# Fitting a nanobody to a PIN family toxin

A surface that mixes oily side chains with exposed backbone poses a double problem: a binder has to cover the greasy parts while supplying hydrogen bonds to the polar groups it takes away from water. Here that surface belonged to a putative PIN family toxin from a toxin-antitoxin system of Candidatus Roizmanbacteria.

The target sequence, possibly a single domain: MEQIPIFLDTDVIISALISSKGAAFTILNNQMLQKIVSKYIVEEVTEVCRRLKISKQKQSTLKNLTQISVQLKKEELMKTFAGYVLDQEDCHVVAGAVISGTKFLLTYNLKDYRTLKISNDLSVMVMSPGTFLQYLRSL

The starting nanobody: QVQLQESGGGLVQAGGSLRLSCAASGNIDSNYHPGWYRQAPGKEREFVAGIYRAVTAYADSVKGRFTISRDNAKNTVYLQMNSLKPEDTAVYYCAAKYAPQRLSYWGQGTQVTVSS

Modelled complex:
């Protein structure tokens, strides 16, 4: 049984923690998907969960995530990835997706990513969770 | 078309080291970004290490013990594996992606066995 690897932006994980109704929750609970995040994504999720007082019980879904460590500081990633994002704070998201070898980066914040350039240069398709579920049904 | 050939696997005692190589040939172009993956018996294939330009990333289970590097002149990617543990026993694959076709190419795999 071969899982489909996907890289998750912070907002997708948070959406799945806040609501059991929707594409993000469905994706986080789909056993045919390998959910990949970087250490930077985990740090962002942890900070948001602390600020929003999301319970440790709800955070338990995070243990089904495959975590990777990108070796450069966020600031250094801008040298390579700034051309793919409108907000330079999102460079680490593109970096994680590319380096982990995933074909899919899931985010609700599509406007912050130059999706065509990412697809053409880096072979990563940036999609919303809902669009990704529609893609899976077409398989 | 791209062909990937892994080498360097074998049997090694716990605590030992191995160096894997992945030689790429064929239509290798500017969008080549390779990585290493592994699959242990009965488990899913997992990411081990990746490299893109000067940026590297590692699975948490191998961070600090494994180092990915590459020689662009030889179109070869290396995985230096130090402080090996029995849990590192797996078939190791190199893979590469090419845009714009969004194709993934995989090598045949090389067995790494770490005895205690």
């Amino acid at each position: 049984m071969e899982q489909i690897p996907i890289f998750l932006d912070t907002d997708v994980i948070i959406s799945a923690l806040i609501s059991s109704k929707g594409a993000a929750f469905t994706i986080l609970n789909n056993q045919m998907l390998q959910k990949i995040v970087s250490k930077y994504i985990v740090e962002e999720v942890t900070e948001v969960c602390r600020r929003l007082k999301i319970s440790k019980q709800k955070q338990s879904t995070l243990k089904n995530l495959t975590q990777i460590s990108v070796q450069l500081k966020k600031e250094e990633l801008m040298k390579t990835f700034a051309g793919y994002v409108l907000d330079q704070e999102d460079c680490h998201v593109v970096a994680g997706a590319v380096i982990s070898g995933t074909k899919f980066l899931l985010t609700y914040n599509l406007k912050d990513y130059r999706t065509l350039k990412i697809s053409n240069d880096l072979s990563v398709m940036v999609m919303s969770p809902g669009t990704f579920l529609q893609y899976l049904r077409s398989l | 078309q791209v062909q990937l050939q892994e080498s360097g696997g074998g049997l090694v005692q716990a605590g030992g080291s191995l160096r894997l190589s992945c030689a790429a040939s064929g239509n290798i172009d500017s969008n080549y970004h390779p990585g290493w993956y592994r699959q242990a018996p009965g488990k899913e294939r997992e990411f081990v290490a990746g490299i893109y330009r000067a940026v590297t990333a590692y699975a948490d289970s191998v961070k600090g013990r494994f180092t990915i590097s590459r020689d662009n002149a030889k179109n070869t990617v290396y995985l230096q594996m130090n402080s090996l543990k029995p849990e590192d026993t797996a078939v190791y694959y190199c893979a590469a992606k090419y845009a714009p076709q969004r194709l993934s190419y995989w090598g045949q795999g090389t067995q790494v066995t770490v005895s205690s």

A script chose the swaps, and each trial was compared with the best design so far, the baseline. The structures and binding effects, however plausible, were all computed rather than measured.

Trial 1. The variant with G50→L, Y52→W and Y98→S looked like a worse binder than the baseline in the prediction. The binder's Y52, in the CDR2 loop, had rested against target T80, F81, V98 and L122, while its G50 and Y98 only grazed target I99 and S123, respectively. The variant could not be placed reliably, so crowding by the larger side chains was only a guess.

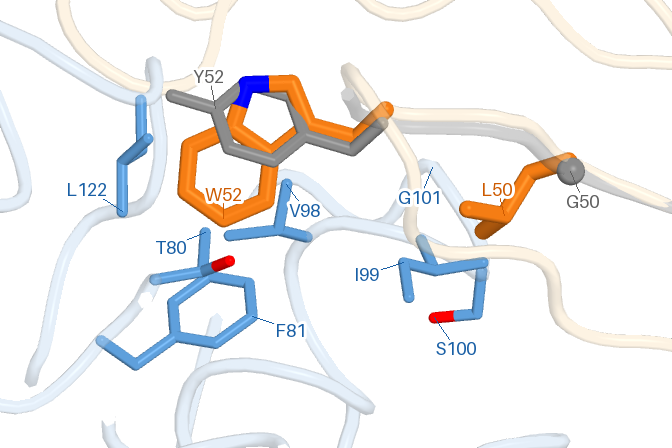
Y52→W and G50→L overlaid on the earlier design's pose near target F81, V98, I99 and L122, with old side chains gray, new ones orange and target residues blue. These views use one predicted model apiece and draw its polar contacts as dashes; only those that persist from model to model count as bonds in the text.

Trial 2. Put simply, T56→A was predicted to make the binder stick more tightly. This CDR2 residue shared a backbone hydrogen bond with target Q71 both before and after. Such a bond needs no threonine side chain, though the contacts did not explain why alanine did better. The swap was kept.

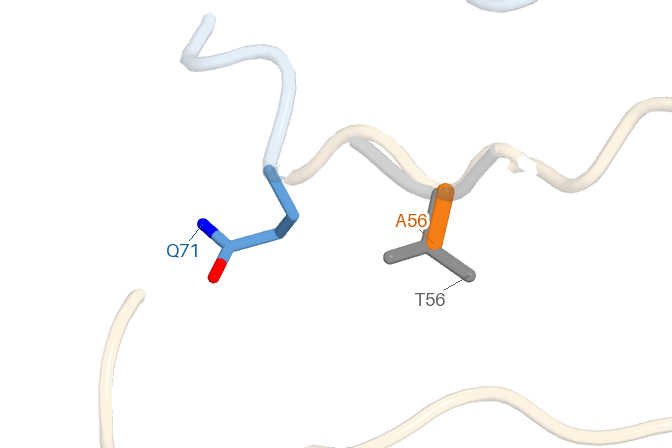
T56→A beside target Q71.

Trial 3. Applied to the new baseline, H33→Q was predicted to benefit binding. In CDR1, histidine had touched target V98 and hydrogen-bonded to the backbone of target L122. Glutamine reached the backbones of both target D121 and L122, perhaps because its flexible amide adapted more easily than a ring. Elsewhere, binder S104 gained a bond to target K103, and binder K97 lost one to target G101. The swap was carried forward.

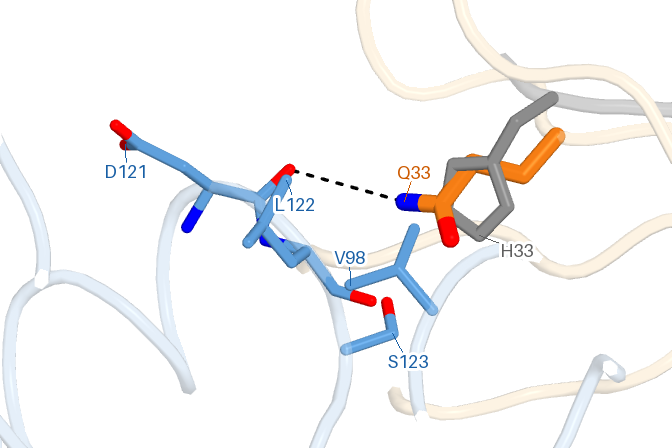
H33→Q with target V98, D121, L122 and S123.

Trial 4. After A99→L and R102→G, both in CDR3, predicted binding improved. Alanine had lain against target D121, whereas leucine reached the hydrophobic target residues V98 and L122 and bonded through its backbone to target S123. Glycine gave up arginine's hydrogen bond to target S119 but offered its own backbone to S123. Better burial of oily surface was a plausible reason, though neither swap was tested alone. Both were kept.

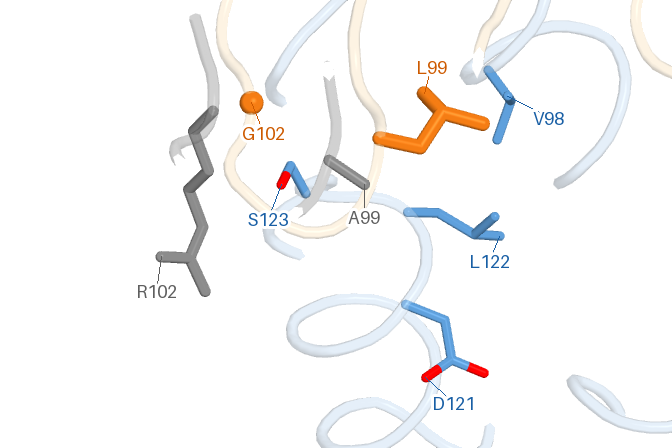
A99→L and R102→G near target V98, D121, L122 and S123, with the old binder overlaid on the new pose.

Trial 5. The CDR2 swaps Y52→A, A54→M and V55→L were flagged by the prediction as probably far looser than the baseline. Binder Y52 and V55 had together covered target L77, F81, I99 and L122, with binder A54 against target E76. No dependable arrangement emerged for the variant. Removing the ring may have uncovered that oily patch, but the other swaps could also have hurt.

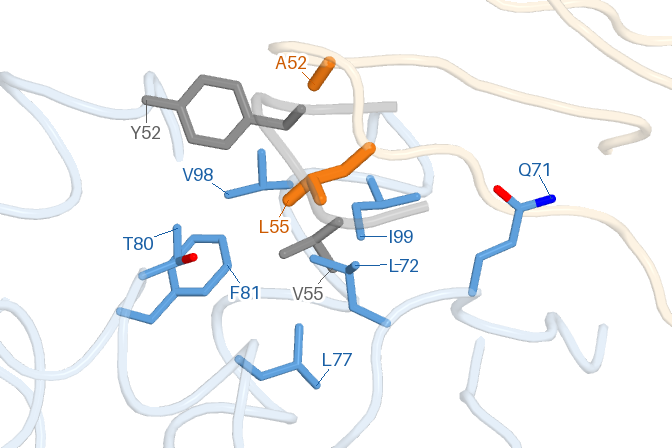
V55→L and Y52→A among target L72, L77, T80, F81, V98 and I99.

Trial 6. The swap modeled here was L99→Y, and it appeared to impair binding severely. Tyrosine lay against target D121, losing leucine's contacts with target V98 and L122 and its backbone bonds to target S123. Binder Q33 and Y52 also lost touch with target I99. The long, rigid ring probably could not fit where leucine had settled.

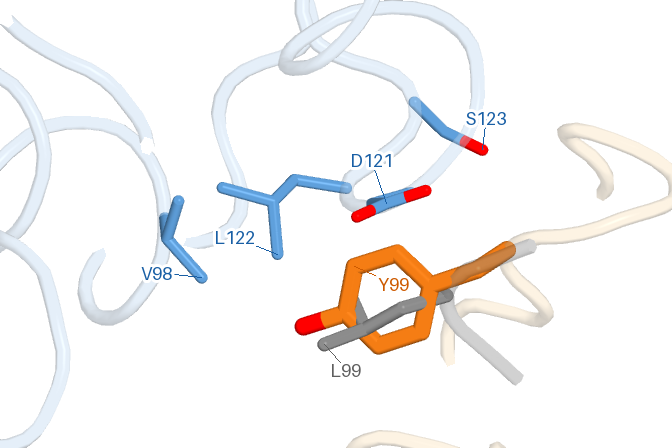
L99→Y with target V98, D121, L122 and S123.

Trial 7. The variant with Y58→S and K97→N looked like a better binder in the prediction. Serine preserved CDR2's backbone bond to target S69, and asparagine, in CDR3, only brushed the target, much as lysine had. Binder G102 gained a backbone bond to target K103, although binder K63 came near the similarly charged target K39. Removing a positive charge near target K103 may have helped, but the two effects could not be separated. Both swaps joined the baseline.

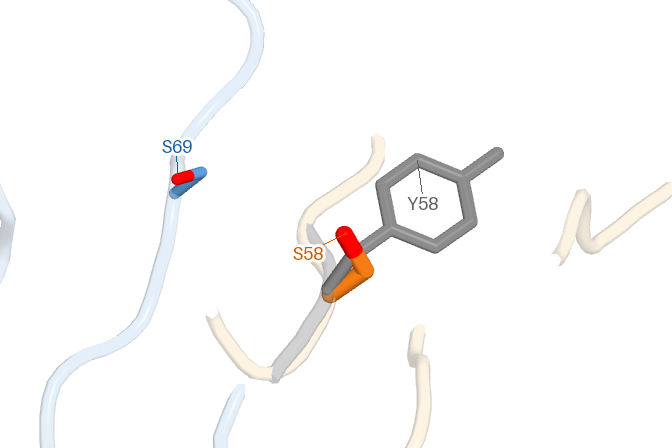
Y58→S beside target S69.

Trial 8. Together, Y52→N, A54→I and N97→S were predicted to make the binder stick far less tightly. Binder Y52 had spanned target T80, F81, V98, I99 and L122, while the other two residues made more limited contact. The variant's placement was uncertain, but a small polar asparagine would be expected to cover that patch poorly.

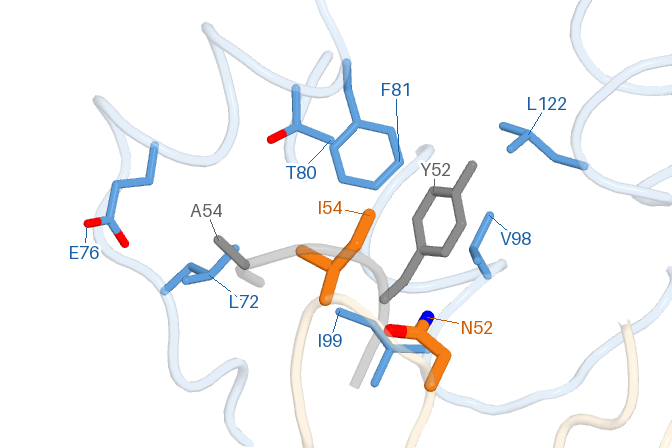
Y52→N and A54→I near target E76, T80, F81, V98, I99 and L122.

Trial 9. Applied together, P34→V, A54→G and P100→V were predicted to benefit binding. In CDR3, valine settled against target D121, which proline had only skimmed. Binder position 34 had no lasting target contact either way, and glycine dropped alanine's contact with target E76. Framework residues R45 and D60 gained hydrogen bonds to target Q34 and Q67, respectively, while some other contacts faded. A freer backbone may have let the binder reseat itself. All three swaps were kept.

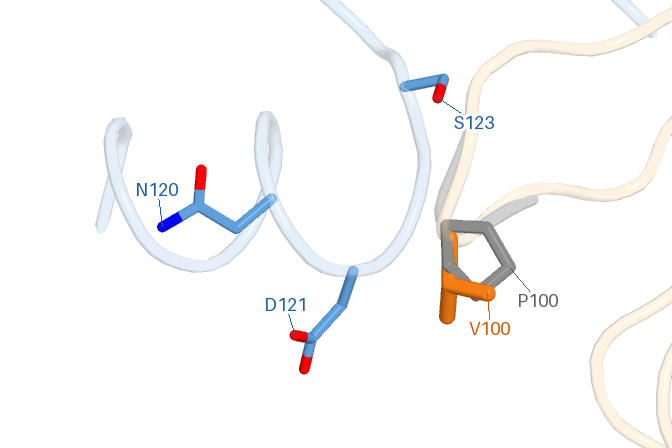
P100→V with target N120, D121 and S123.

Trial 10. After Y52→R and L99→Y, predicted binding deteriorated sharply. Both original residues had touched target L122, and the tyrosine had also covered target F81 and V98. The new contacts could not be modeled with confidence. L99→Y had already hurt alone, and a charged arginine on the oily patch probably offered no rescue.

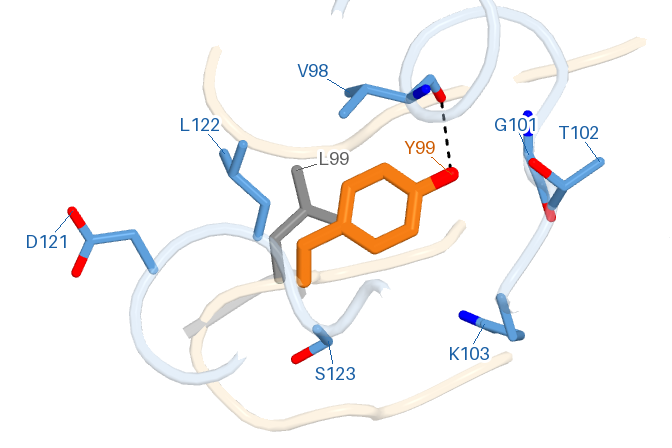
L99→Y near target V98, G101, K103, D121, L122 and S123.

Trial 11. S104→L was flagged as probably indistinguishable from the baseline in predicted binding. The CDR3 serine had hydrogen-bonded to target K103, while leucine found no lasting partner, and binder D60 lost a bond to target Q67. Such bonds may be worth little when water can replace them. The baseline kept its serine.

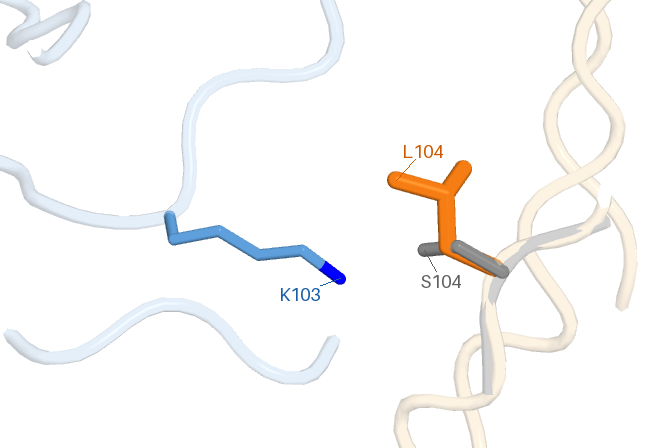
S104→L beside target K103.

Trial 12. The swaps modeled here were Q33→W and L103→K, and they appeared to impair binding severely. Tryptophan retained glutamine's bond to the backbone of target I99 and added contact with target G101. However, framework residues Y37, R45 and D60 lost their respective bonds to target S100, Q34 and Q67. Binder position 103 made no sustained contact as either leucine or lysine, leaving its role unclear.

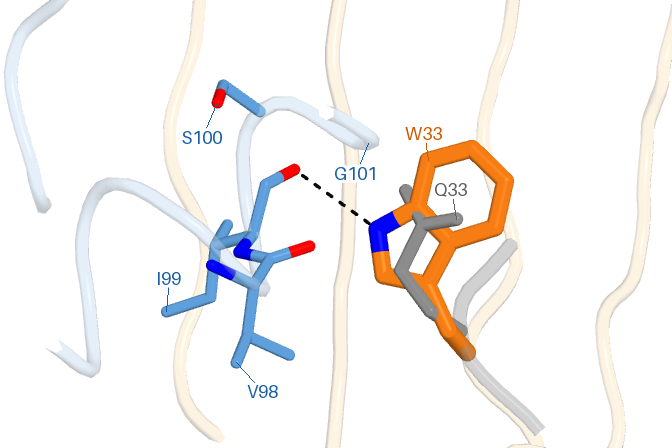
Q33→W with target V98, I99, S100 and G101.

Trial 13. The variant with S58→P and L99→S looked like a far worse binder in the prediction. Proline retained a backbone bond to target S69. Serine still touched target L122 and bonded to target D121 and S123. Yet binder F47 left target I99, and the framework again lost bonds to target Q34 and Q67. Serine may have buried too little oily surface, or proline may have strained the backbone pairing.

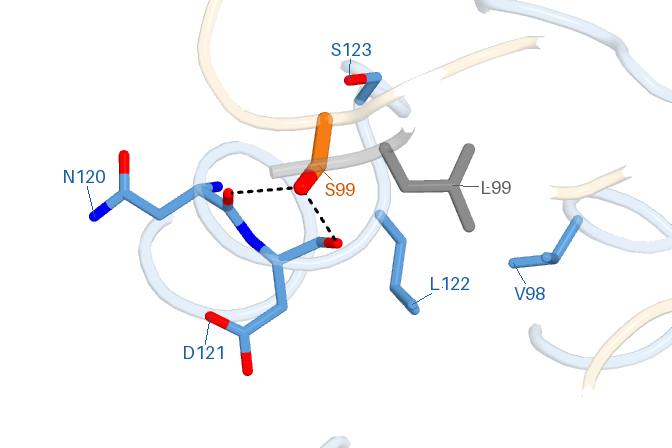
L99→S with target V98, N120, D121, L122 and S123.

Trial 14. On its own, Q33→W was predicted to make the binder stick less tightly. Tryptophan added a bond to the backbone of target V98, but the same framework bonds vanished as in trial 12. Its bulk probably shifted the binder, trading distant contacts for local ones. The milder penalty suggested that L103→K had also done harm in that trial, for reasons the contacts did not reveal.

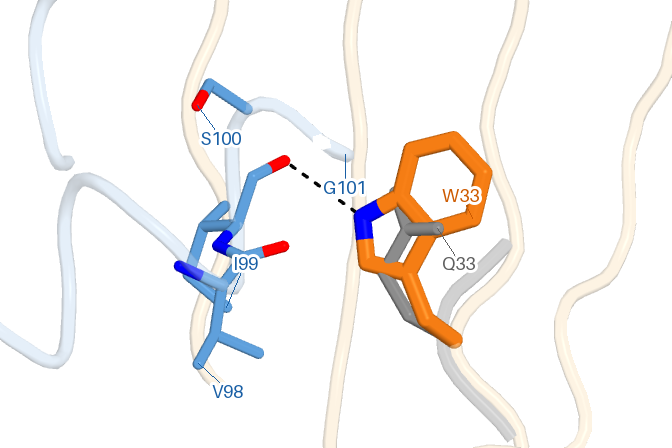
Q33→W beside the target stretch from V98 to G101.

Trial 15. Applied to the baseline, Y52→S and N97→S were predicted to be detrimental to binding. Where tyrosine had covered target F81, V98 and L122, serine scarcely reached target V98 and I99. Binder position 97 stayed peripheral. Binder R53 gained a bond to target Y84, but binder Y37 lost its bond to target S100. The missing ring seemed the likelier cause, though it was not isolated.

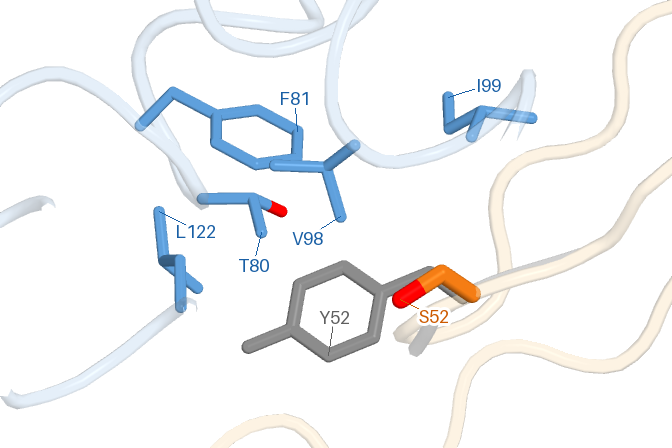
Y52→S among target T80, F81, V98, I99 and L122.

The best design was the one from trial 9, predicted to bind far better than the start and with a confidently modeled interface. It carried H33→Q, P34→V, A54→G, T56→A, Y58→S, K97→N, A99→L, P100→V and R102→G.

Its sequence: QVQLQESGGGLVQAGGSLRLSCAASGNIDSNYQVGWYRQAPGKEREFVAGIYRGVAASADSVKGRFTISRDNAKNTVYLQMNSLKPEDTAVYYCAANYLVQGLSYWGQGTQVTVSS

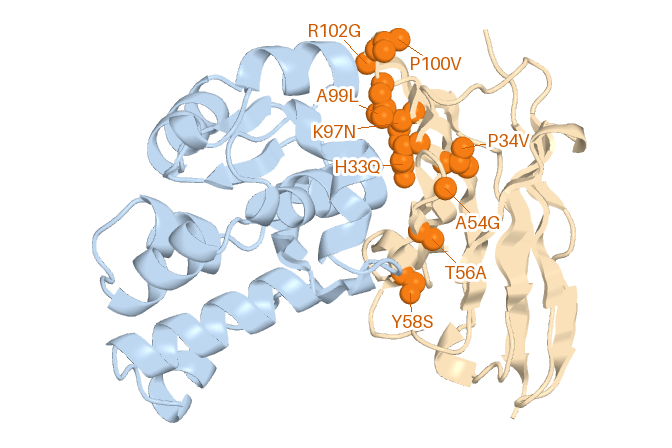
The whole final complex, with the target pale blue, the binder pale orange and side chains that differ from the start as orange spheres.

The predictions favored well-sized hydrophobic cover for target F81, V98, I99 and L122, supplied by binder F47, Y52, V55 and L99. Every variant that replaced Y52 fared worse, although each carried other swaps too. Leucine suited binder position 99, and glutamine suited position 33, where a slim polar side chain could reach the target's backbone.

They also favored backbone pairing with the target strand around S69 and the adjoining Q71, for which small residues at binder positions 56 and 58 sufficed, and intact framework bonds from Y37 and R45. The things to avoid were giving up the binder's Y52, putting bulky aromatics at its positions 33 or 99, and probably placing lysine at its position 103.